# Substitutions in a nanobody against a *Moniliophthora roreri* serine protease inhibitor

The target is a serine protease inhibitor from *Moniliophthora roreri*.

Target sequence: MPLETGYYFIQNRKKYLGHSDEEPLLPQRVIVLPGGVEAPKWFVEKVDDNLYIIKIDDHPTAKIDDKVFAITVDRGKFDKWHIIDDERGGKNSYVITTEERYNGWVAPEEPEDQILCRPLIVGPSFPPFYPPNETFQFFRVDK

Starting nanobody, numbered sequentially rather than by an antibody scheme: QVQLQESGGGLVQAGGSLRLSCAASGNTSVLVNAGWYRQAPGKEREFVAAIYAGGVTQYADSVKGRFTISRDNAKNTVYLQMNSLKPEDTAVYYCASLLDGYWGQGTQVTVSS

Here is the predicted structure of the unmutated complex.
Amino acid sequence: MPLETGYYFIQNRKKYLGHSDEEPLLPQRVIVLPGGVEAPKWFVEKVDDNLYIIKIDDHPTAKIDDKVFAITVDRGKFDKWHIIDDERGGKNSYVITTEERYNGWVAPEEPEDQILCRPLIVGPSFPPFYPPNETFQFFRVDK
Amino acid sequence: QVQLQESGGGLVQAGGSLRLSCAASGNTSVLVNAGWYRQAPGKEREFVAAIYAGGVTQYADSVKGRFTISRDNAKNTVYLQMNSLKPEDTAVYYCASLLDGYWGQGTQVTVSS
């Protein structure tokens, strides 16, 4: 189902996403959090059909090189994302791509490593299968 | 609404060639990650070929070396060149937008012996 504008926890393989602790004005790395850390809330804003701004701590996200950052500079460059249903992955599962669909979010294997933004691979089964490191689960939360 | 339209199917003798085309309606990027699947009578739909963003391709073992998938981004069109066709390639061929989950209605390919 298409996401509504609102607050969410975001997971990959049952681990929450968040950001690194950088100097306040530097871009913050979007990362997979280690276990036991309180999950931050993400604000997901629908701006067109299947097109969204994804924010954490009021900082919108962007691709810089092959990695995902939260942009801390007021009026800094940020990206809009397609958030596409992963129907095979269950109710709350999605793939996240750049507006042009050439790159998408890819979760690293190790905690505290940064979310990458690279061309996605889809498994050759019928129906098509998305690798678990390319799918993200969004859980609606109150403000 | 995005629609995918396959064309280029038909009847061909074994050993022959066909080129299938898939065009997406509208000016969208839905074929950046595109695939071809096929379904023979009485069988389940199976993967044939895929082309991904960055140009990486993937093929089912049964068609490697005979089929070639390609994409023309300017025309928003994906192709499947099918050479050295065999009777077992007879099927309805479907174009798919792999990430967005759009499917065409299919085009029949029949390979006579």
């Amino acid at each position: 189902m298409p996401l509504e504008t609102g607050y969410y926890f975001i997971q990959n393989r049952k681990k929450y996403l968040g950001h690194s602790d950088e100097e306040p004005l530097l871009p913050q790395r979007v990362i997979v959090l280690p276990g036991g850390v309180e999950a931050p809330k993400w604000f997901v804003e629908k701006v067109d059909d299947n097109l969204y701004i994804i924010k954490i701590d009021d900082h919108p996200t962007a691709k810089i090189d092959d990695k995902v950052f939260a942009i801390t500079v007021d009026r800094g460059k940020f990206d809009k994302w397609h958030i596409i249903d992963d129907e095979r992955g269950g109710k709350n599962s999605y793939v996240i791509t750049t507006e042009e669909r050439y790159n998408g979010w890819v979760a690293p294997e190790e905690p505290e490593d940064q979310i990458l933004c690279r061309p996605l691979i889809v498994g050759p089964s019928f129906p098509p299968f998305y690798p678990p490191n390319e799918t993200f689960q969004f859980f609606r939360v109150d403000k | 609404q995005v629609q995918l339209q396959e064309s280029g199917g038909g009847l061909v003798q074994a050993g022959g060639s066909l080129r299938l085309s898939c065009a997406a309606s509208g000016n969208t990027s839905v074929l950046v990650n595109a695939g071809w699947y096929r379904q023979a009578p009485g069988k389940e739909r199976e993967f044939v070929a895929a082309i991904y963003a960055g140009g990486v391709t993937q093929y089912a073992d049964s068609v490697k070396g005979r089929f070639t998938i390609s994409r023309d981004n300017a025309k928003n069109t994906v192709y499947l060149q099918m050479n050295s066709l065999k009777p077992e390639d007879t099927a309805v061929y479907y174009c798919a937008s792999l990430l967005d989950g759009y499917w065409g209605q299919g085009t029949q390919v029949t390979v006579s012996s």

Every structure and every effect on binding described here came from a model's predictions and its scoring of the interface, not from measurement.

## 1. S29R/L98P

S29R/L98P was far inferior by the score to the starting design, which remained the template (the best design so far). In CDR1, S29 had touched target E100 and hydrogen-bonded to target R101. In CDR3, L98 had met target V122 and formed a backbone hydrogen bond with target Y130. The variant could not be placed reliably. Charge repulsion from arginine or backbone restriction by proline could have been responsible.

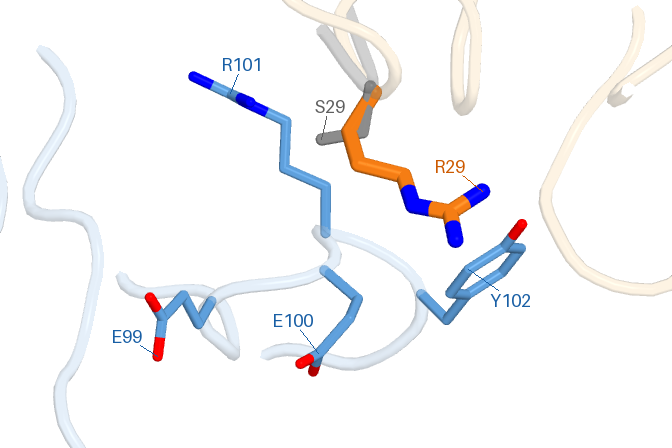
S29R, overlaid on the earlier pose near target E99, E100, R101 and Y102, with the old side chain gray, the new one orange and target residues blue. Throughout, dashed lines are the polar contacts of just the one model drawn; the discussion ignores those that don't recur across predictions.

## 2. A53P/L98I

By the score, A53P/L98I was also far inferior. A53 in CDR2 had rested against target Y102, and L98 against target V122. Both replacements were nonpolar, yet the model found no convincing binding position, and the blame could not be assigned to either.

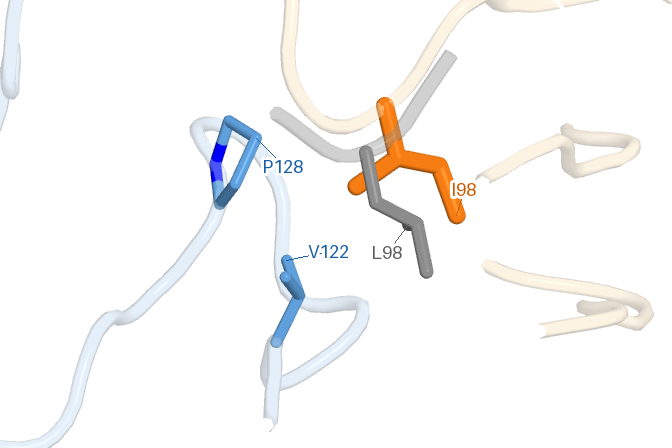
L98I beside target V122 and P128.

## 3. Y52K/L99Y

Y52K/L99Y proved far inferior to the template. Y52 in CDR2 had covered target I121 and V122 and hydrogen-bonded to the V122 backbone, while L99 in CDR3 lay among target L120, V122 and Y130. No dependable complex emerged. A charged lysine and a bulky tyrosine may both have suited these nonpolar surfaces poorly.

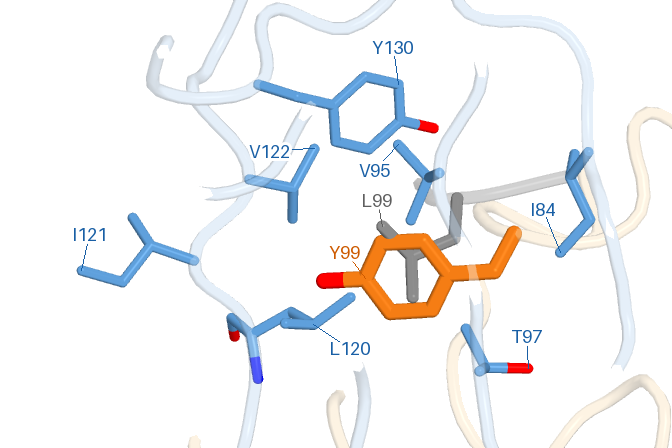
L99Y near target I84, L120, V122 and Y130.

## 4. L98V

On its own, L98V was far inferior by the score and left the binding position uncertain. Valine is shorter than leucine and branches closer to the backbone, so it may have failed to maintain a contact with target V122 that this template needed.

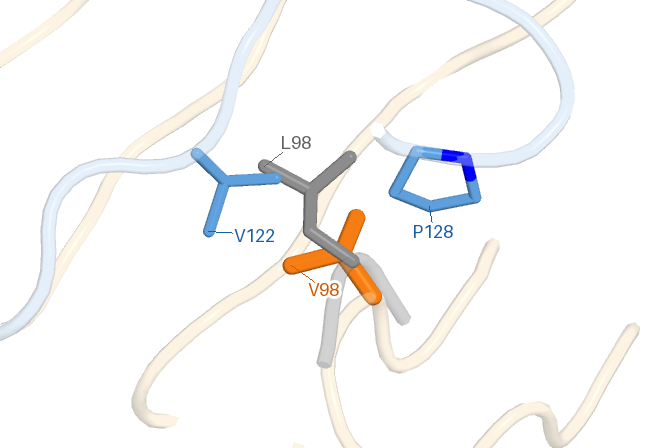
L98V near target V122 and P128.

## 5. V30A/L98F

The score rated V30A/L98F far inferior, and the starting design stayed the template. V30 in CDR1 had only grazed target R101, which made replacing L98, against target V122, the likelier cause. Without a trustworthy structure, that remained an inference.

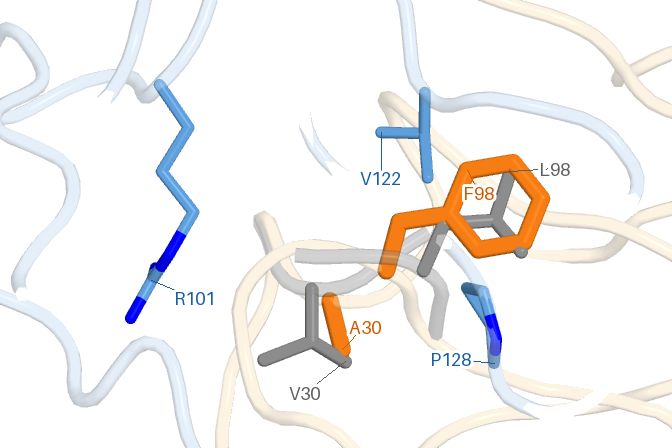
V30A/L98F, overlaid on the earlier pose near target R101, V122 and P128.

## 6. N33Y

N33Y was far superior by the score and became the template. In CDR1, asparagine had scarcely reached target R101 and L120. Tyrosine lay against target L120 and V122 and hydrogen-bonded to the backbones of target Y102 and L120. Its ring and hydroxyl probably suited a site offering both nonpolar surface and exposed backbone.

The surroundings shifted too. Framework Y37 traded its contact with target F126 for a hydrogen bond to the target P124 backbone. Binder L98 lost its bond to target Y130, and binder L99 left target L120.

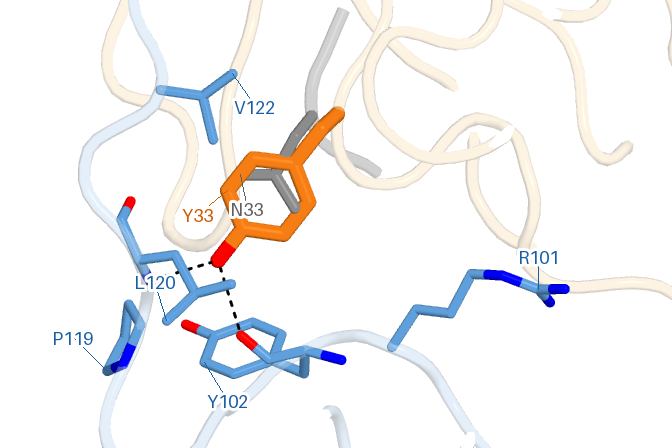
N33Y among target R101, Y102, P119, L120 and V122.

## 7. G54P

G54P was inferior to the new template by the score. G54 in CDR2 had made a backbone hydrogen bond to target Y102. Proline, which lacks an amide hydrogen, instead leaned on target Y102 and P119, and binder Y52 gained contact with target V122. In this setting, the added packing apparently did not repay the lost bond.

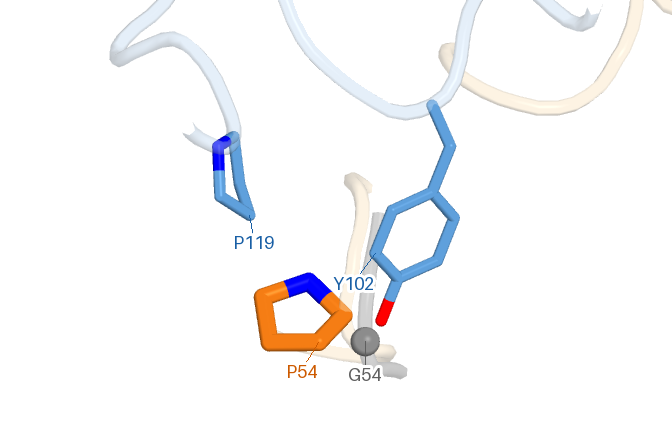
G54P next to target Y102 and P119.

## 8. A53P/L98V

A53P/L98V was superior by the score, and both substitutions were carried forward. P53 kept alanine's contacts with target Y102 and P119, perhaps while stiffening CDR2. Position 98 moved from target V122 to P128. Binder Y52 gained contact with target V122, and binder Q58 bonded to that residue's backbone.

Both substitutions had appeared in unsuccessful variants, so context mattered. With binder Y33 now covering target V122, leucine at 98 may have become dispensable, although neither substitution was tested alone on this template.

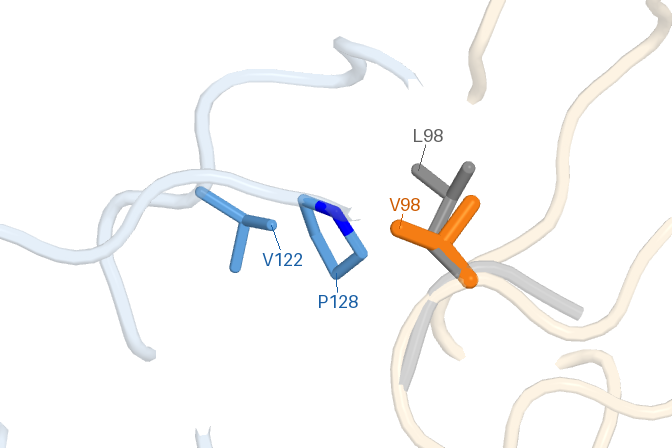
L98V with target V122 and P128.

## 9. V32G/Q58N

V32G/Q58N was far inferior by the score and yielded no credible complex. V32 in CDR1 had contacted target R101 and Y102. Q58 in CDR2 had touched target P124 and bonded to the target V122 backbone. Both substitutions shortened the binder's reach, possibly loosening two loops at once.

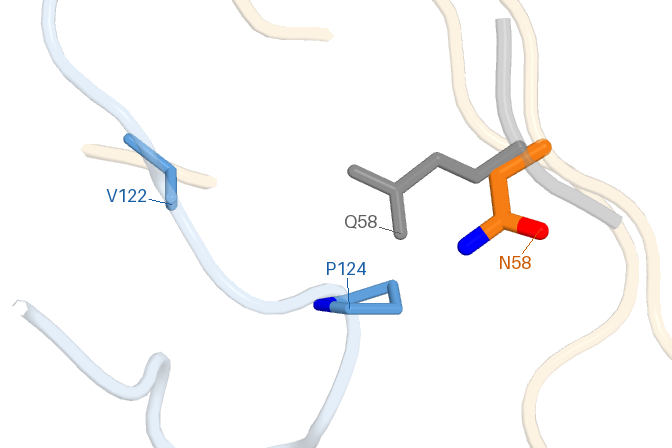
Q58N near target V122 and P124.

## 10. P53G

The score found P53G inferior. Proline had sat against target Y102 and P119, whereas glycine hardly reached either, and binder Q58 lost its bond to the target V122 backbone. The proline ring probably supplied useful surface and restrained the loop.

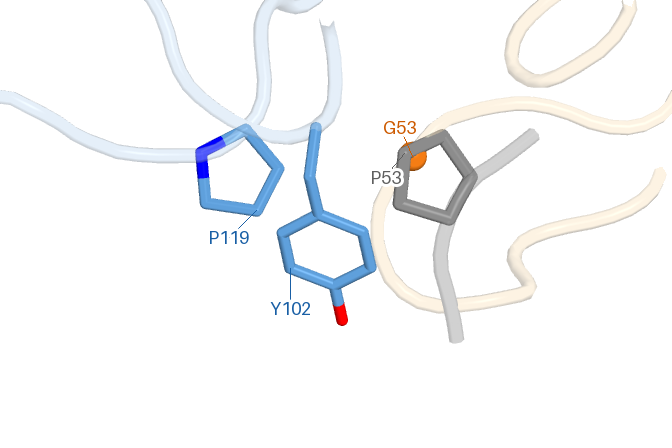
P53G facing target Y102 and P119.

## 11. Q58L/L99F

Q58L/L99F came out far inferior by the score. L58 still touched target P124 but could not form glutamine's hydrogen bond. F99 kept leucine's contacts with target I84, V122 and Y130 and added T97 and L120, while binder S29 lost its packing against target R101. The larger ring may have displaced the binder, though the two substitutions' effects were not separated here.

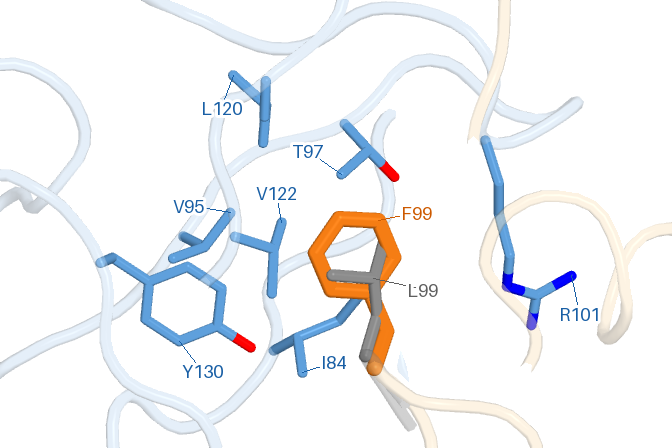
L99F among target I84, T97, L120, V122 and Y130.

## 12. G54P/Q58M

G54P/Q58M was superior by the score and became the template. P54 gave up glycine's bond to target Y102 and met target P119. M58 lost glutamine's bond to target V122 but stayed against P124, and binder Y33 gained packing against target Y102.

A better nonpolar fit may have outweighed the lost bonds. G54P had been unfavorable alone on an earlier template, so its acceptance here could have reflected methionine, the neighboring P53 or another difference in context.

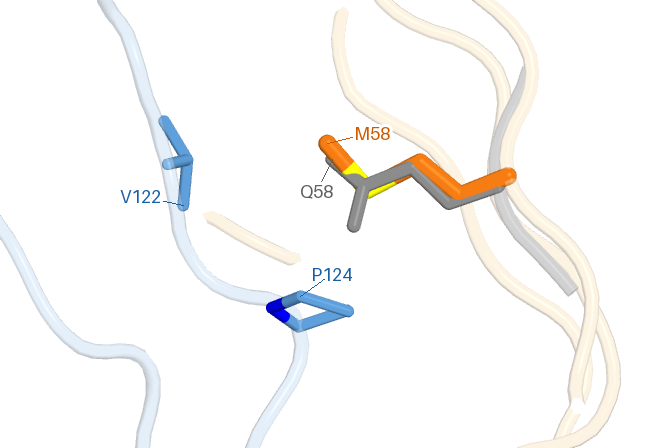
Q58M beside target V122 and P124.

## 13. L99F

Tested alone, L99F was inferior by the score. Leucine had touched target I84 and Y130, and phenylalanine additionally reached target T97, R101, L120 and V122. However, binder Y52 lost its hydrogen bond to the target V122 backbone. The extra contacts may have reflected crowding rather than a better fit.

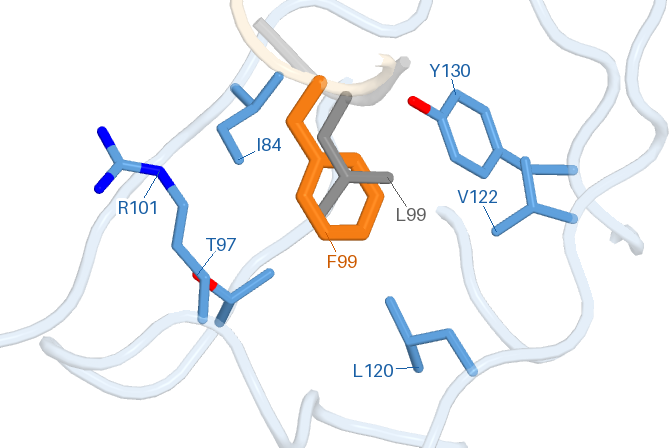
L99F surrounded by target I84, T97, R101, L120, V122 and Y130.

## 14. P53Y

P53Y was far inferior by the score. Tyrosine kept proline's contact with target Y102 but lost P119. Binder Y33 lost both its packing and its hydrogen bond with target Y102. Binder L99 and D100 gained packing against target R101, while binder S29 lost it. The bulky ring seemed to have disturbed contacts well beyond its own loop.

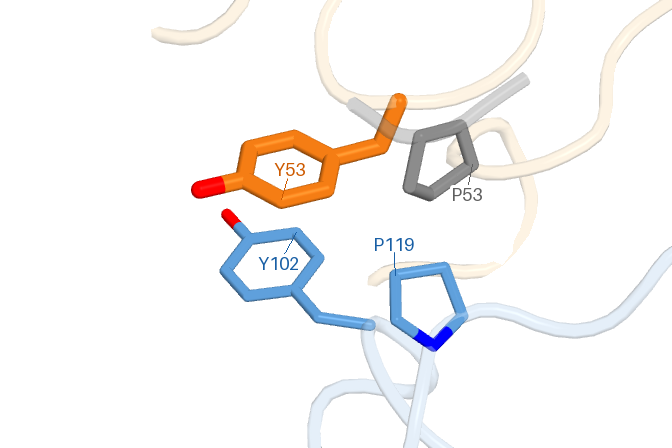
P53Y near target Y102 and P119.

## 15. V30D/Y52G

By the score, V30D/Y52G was far inferior, and its binding position was unresolved. V30 had only brushed target R101, whereas Y52 had both rested on target V122 and bonded to its backbone. Removing the tyrosine was the likelier cause, though the new aspartate could have contributed.

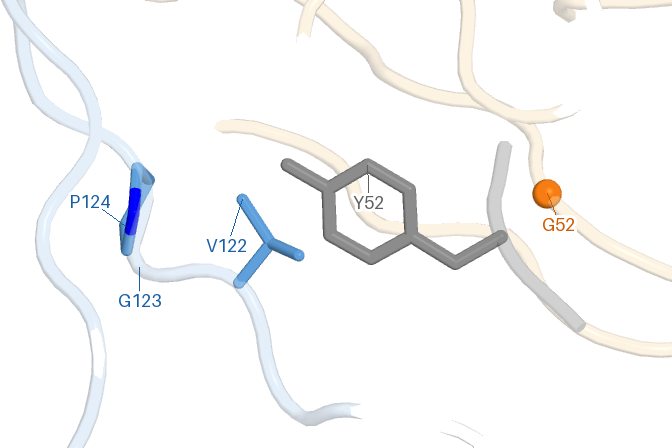
Y52G near target V122, G123 and P124.

## 16. P53G/M58N

P53G/M58N was far inferior to the template by the score. G53 lost target P119 and hardly met Y102, while N58 kept little of methionine's contact with target P124. Binder S29 and Y33 lost packing against target R101 and Y102, respectively, and binder Y52 lost its hydrogen bond. Shrinking both side chains probably left CDR2 poorly supported.

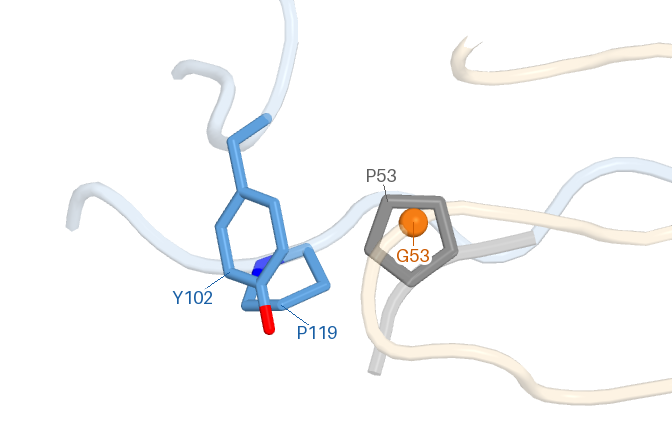
P53G alongside target Y102 and P119.

## The final design

Variant 12 was the best overall, carrying N33Y/A53P/G54P/Q58M/L98V. It was far superior to the start by the score, and its interface was predicted with confidence.

Final sequence: QVQLQESGGGLVQAGGSLRLSCAASGNTSVLVYAGWYRQAPGKEREFVAAIYPPGVTMYADSVKGRFTISRDNAKNTVYLQMNSLKPEDTAVYYCASVLDGYWGQGTQVTVSS

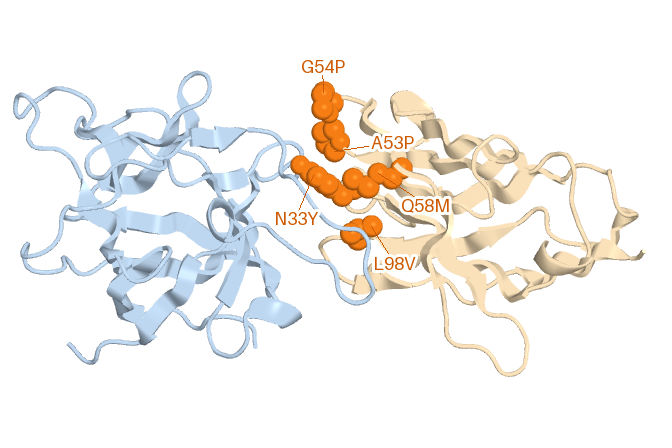
The final complex, with the target pale blue, the binder pale orange and side chains that differ from the start as orange spheres.

## What this target wants from a binder

The predictions favored covering the target's loop residues E99–Y102 and P119–Y130 with nonpolar side chains and well-placed hydrogen bonds. The clearest gain came from tyrosine at binder position 33, bridging target Y102 and L120. Binder Y52 offered similar chemistry at target V122.

In CDR2, the predictions favored compact proline at 53, against target Y102 and P119, and accepted proline at 54 in combination with methionine at 58, which met target P124. In CDR3, leucine at 99 suited target I84 and Y130, while valine at 98 was accepted only alongside binder Y33 and P53.

Several original residues completed the modelled interface. Binder S29, V32 and D100 engaged target R101 through a hydrogen bond, packing and a salt bridge, respectively. Framework Y37 and F47 met target P124, and framework W103 met target F126.

The predictions disfavored glycine or tyrosine at 53 and aromatic rings at 99. Replacing S29, V32 or Y52, or putting asparagine or leucine at 58, also fared poorly, though only in paired substitutions. More contacts did not guarantee better predicted binding, and a substitution rejected on one template could be part of an improvement on another.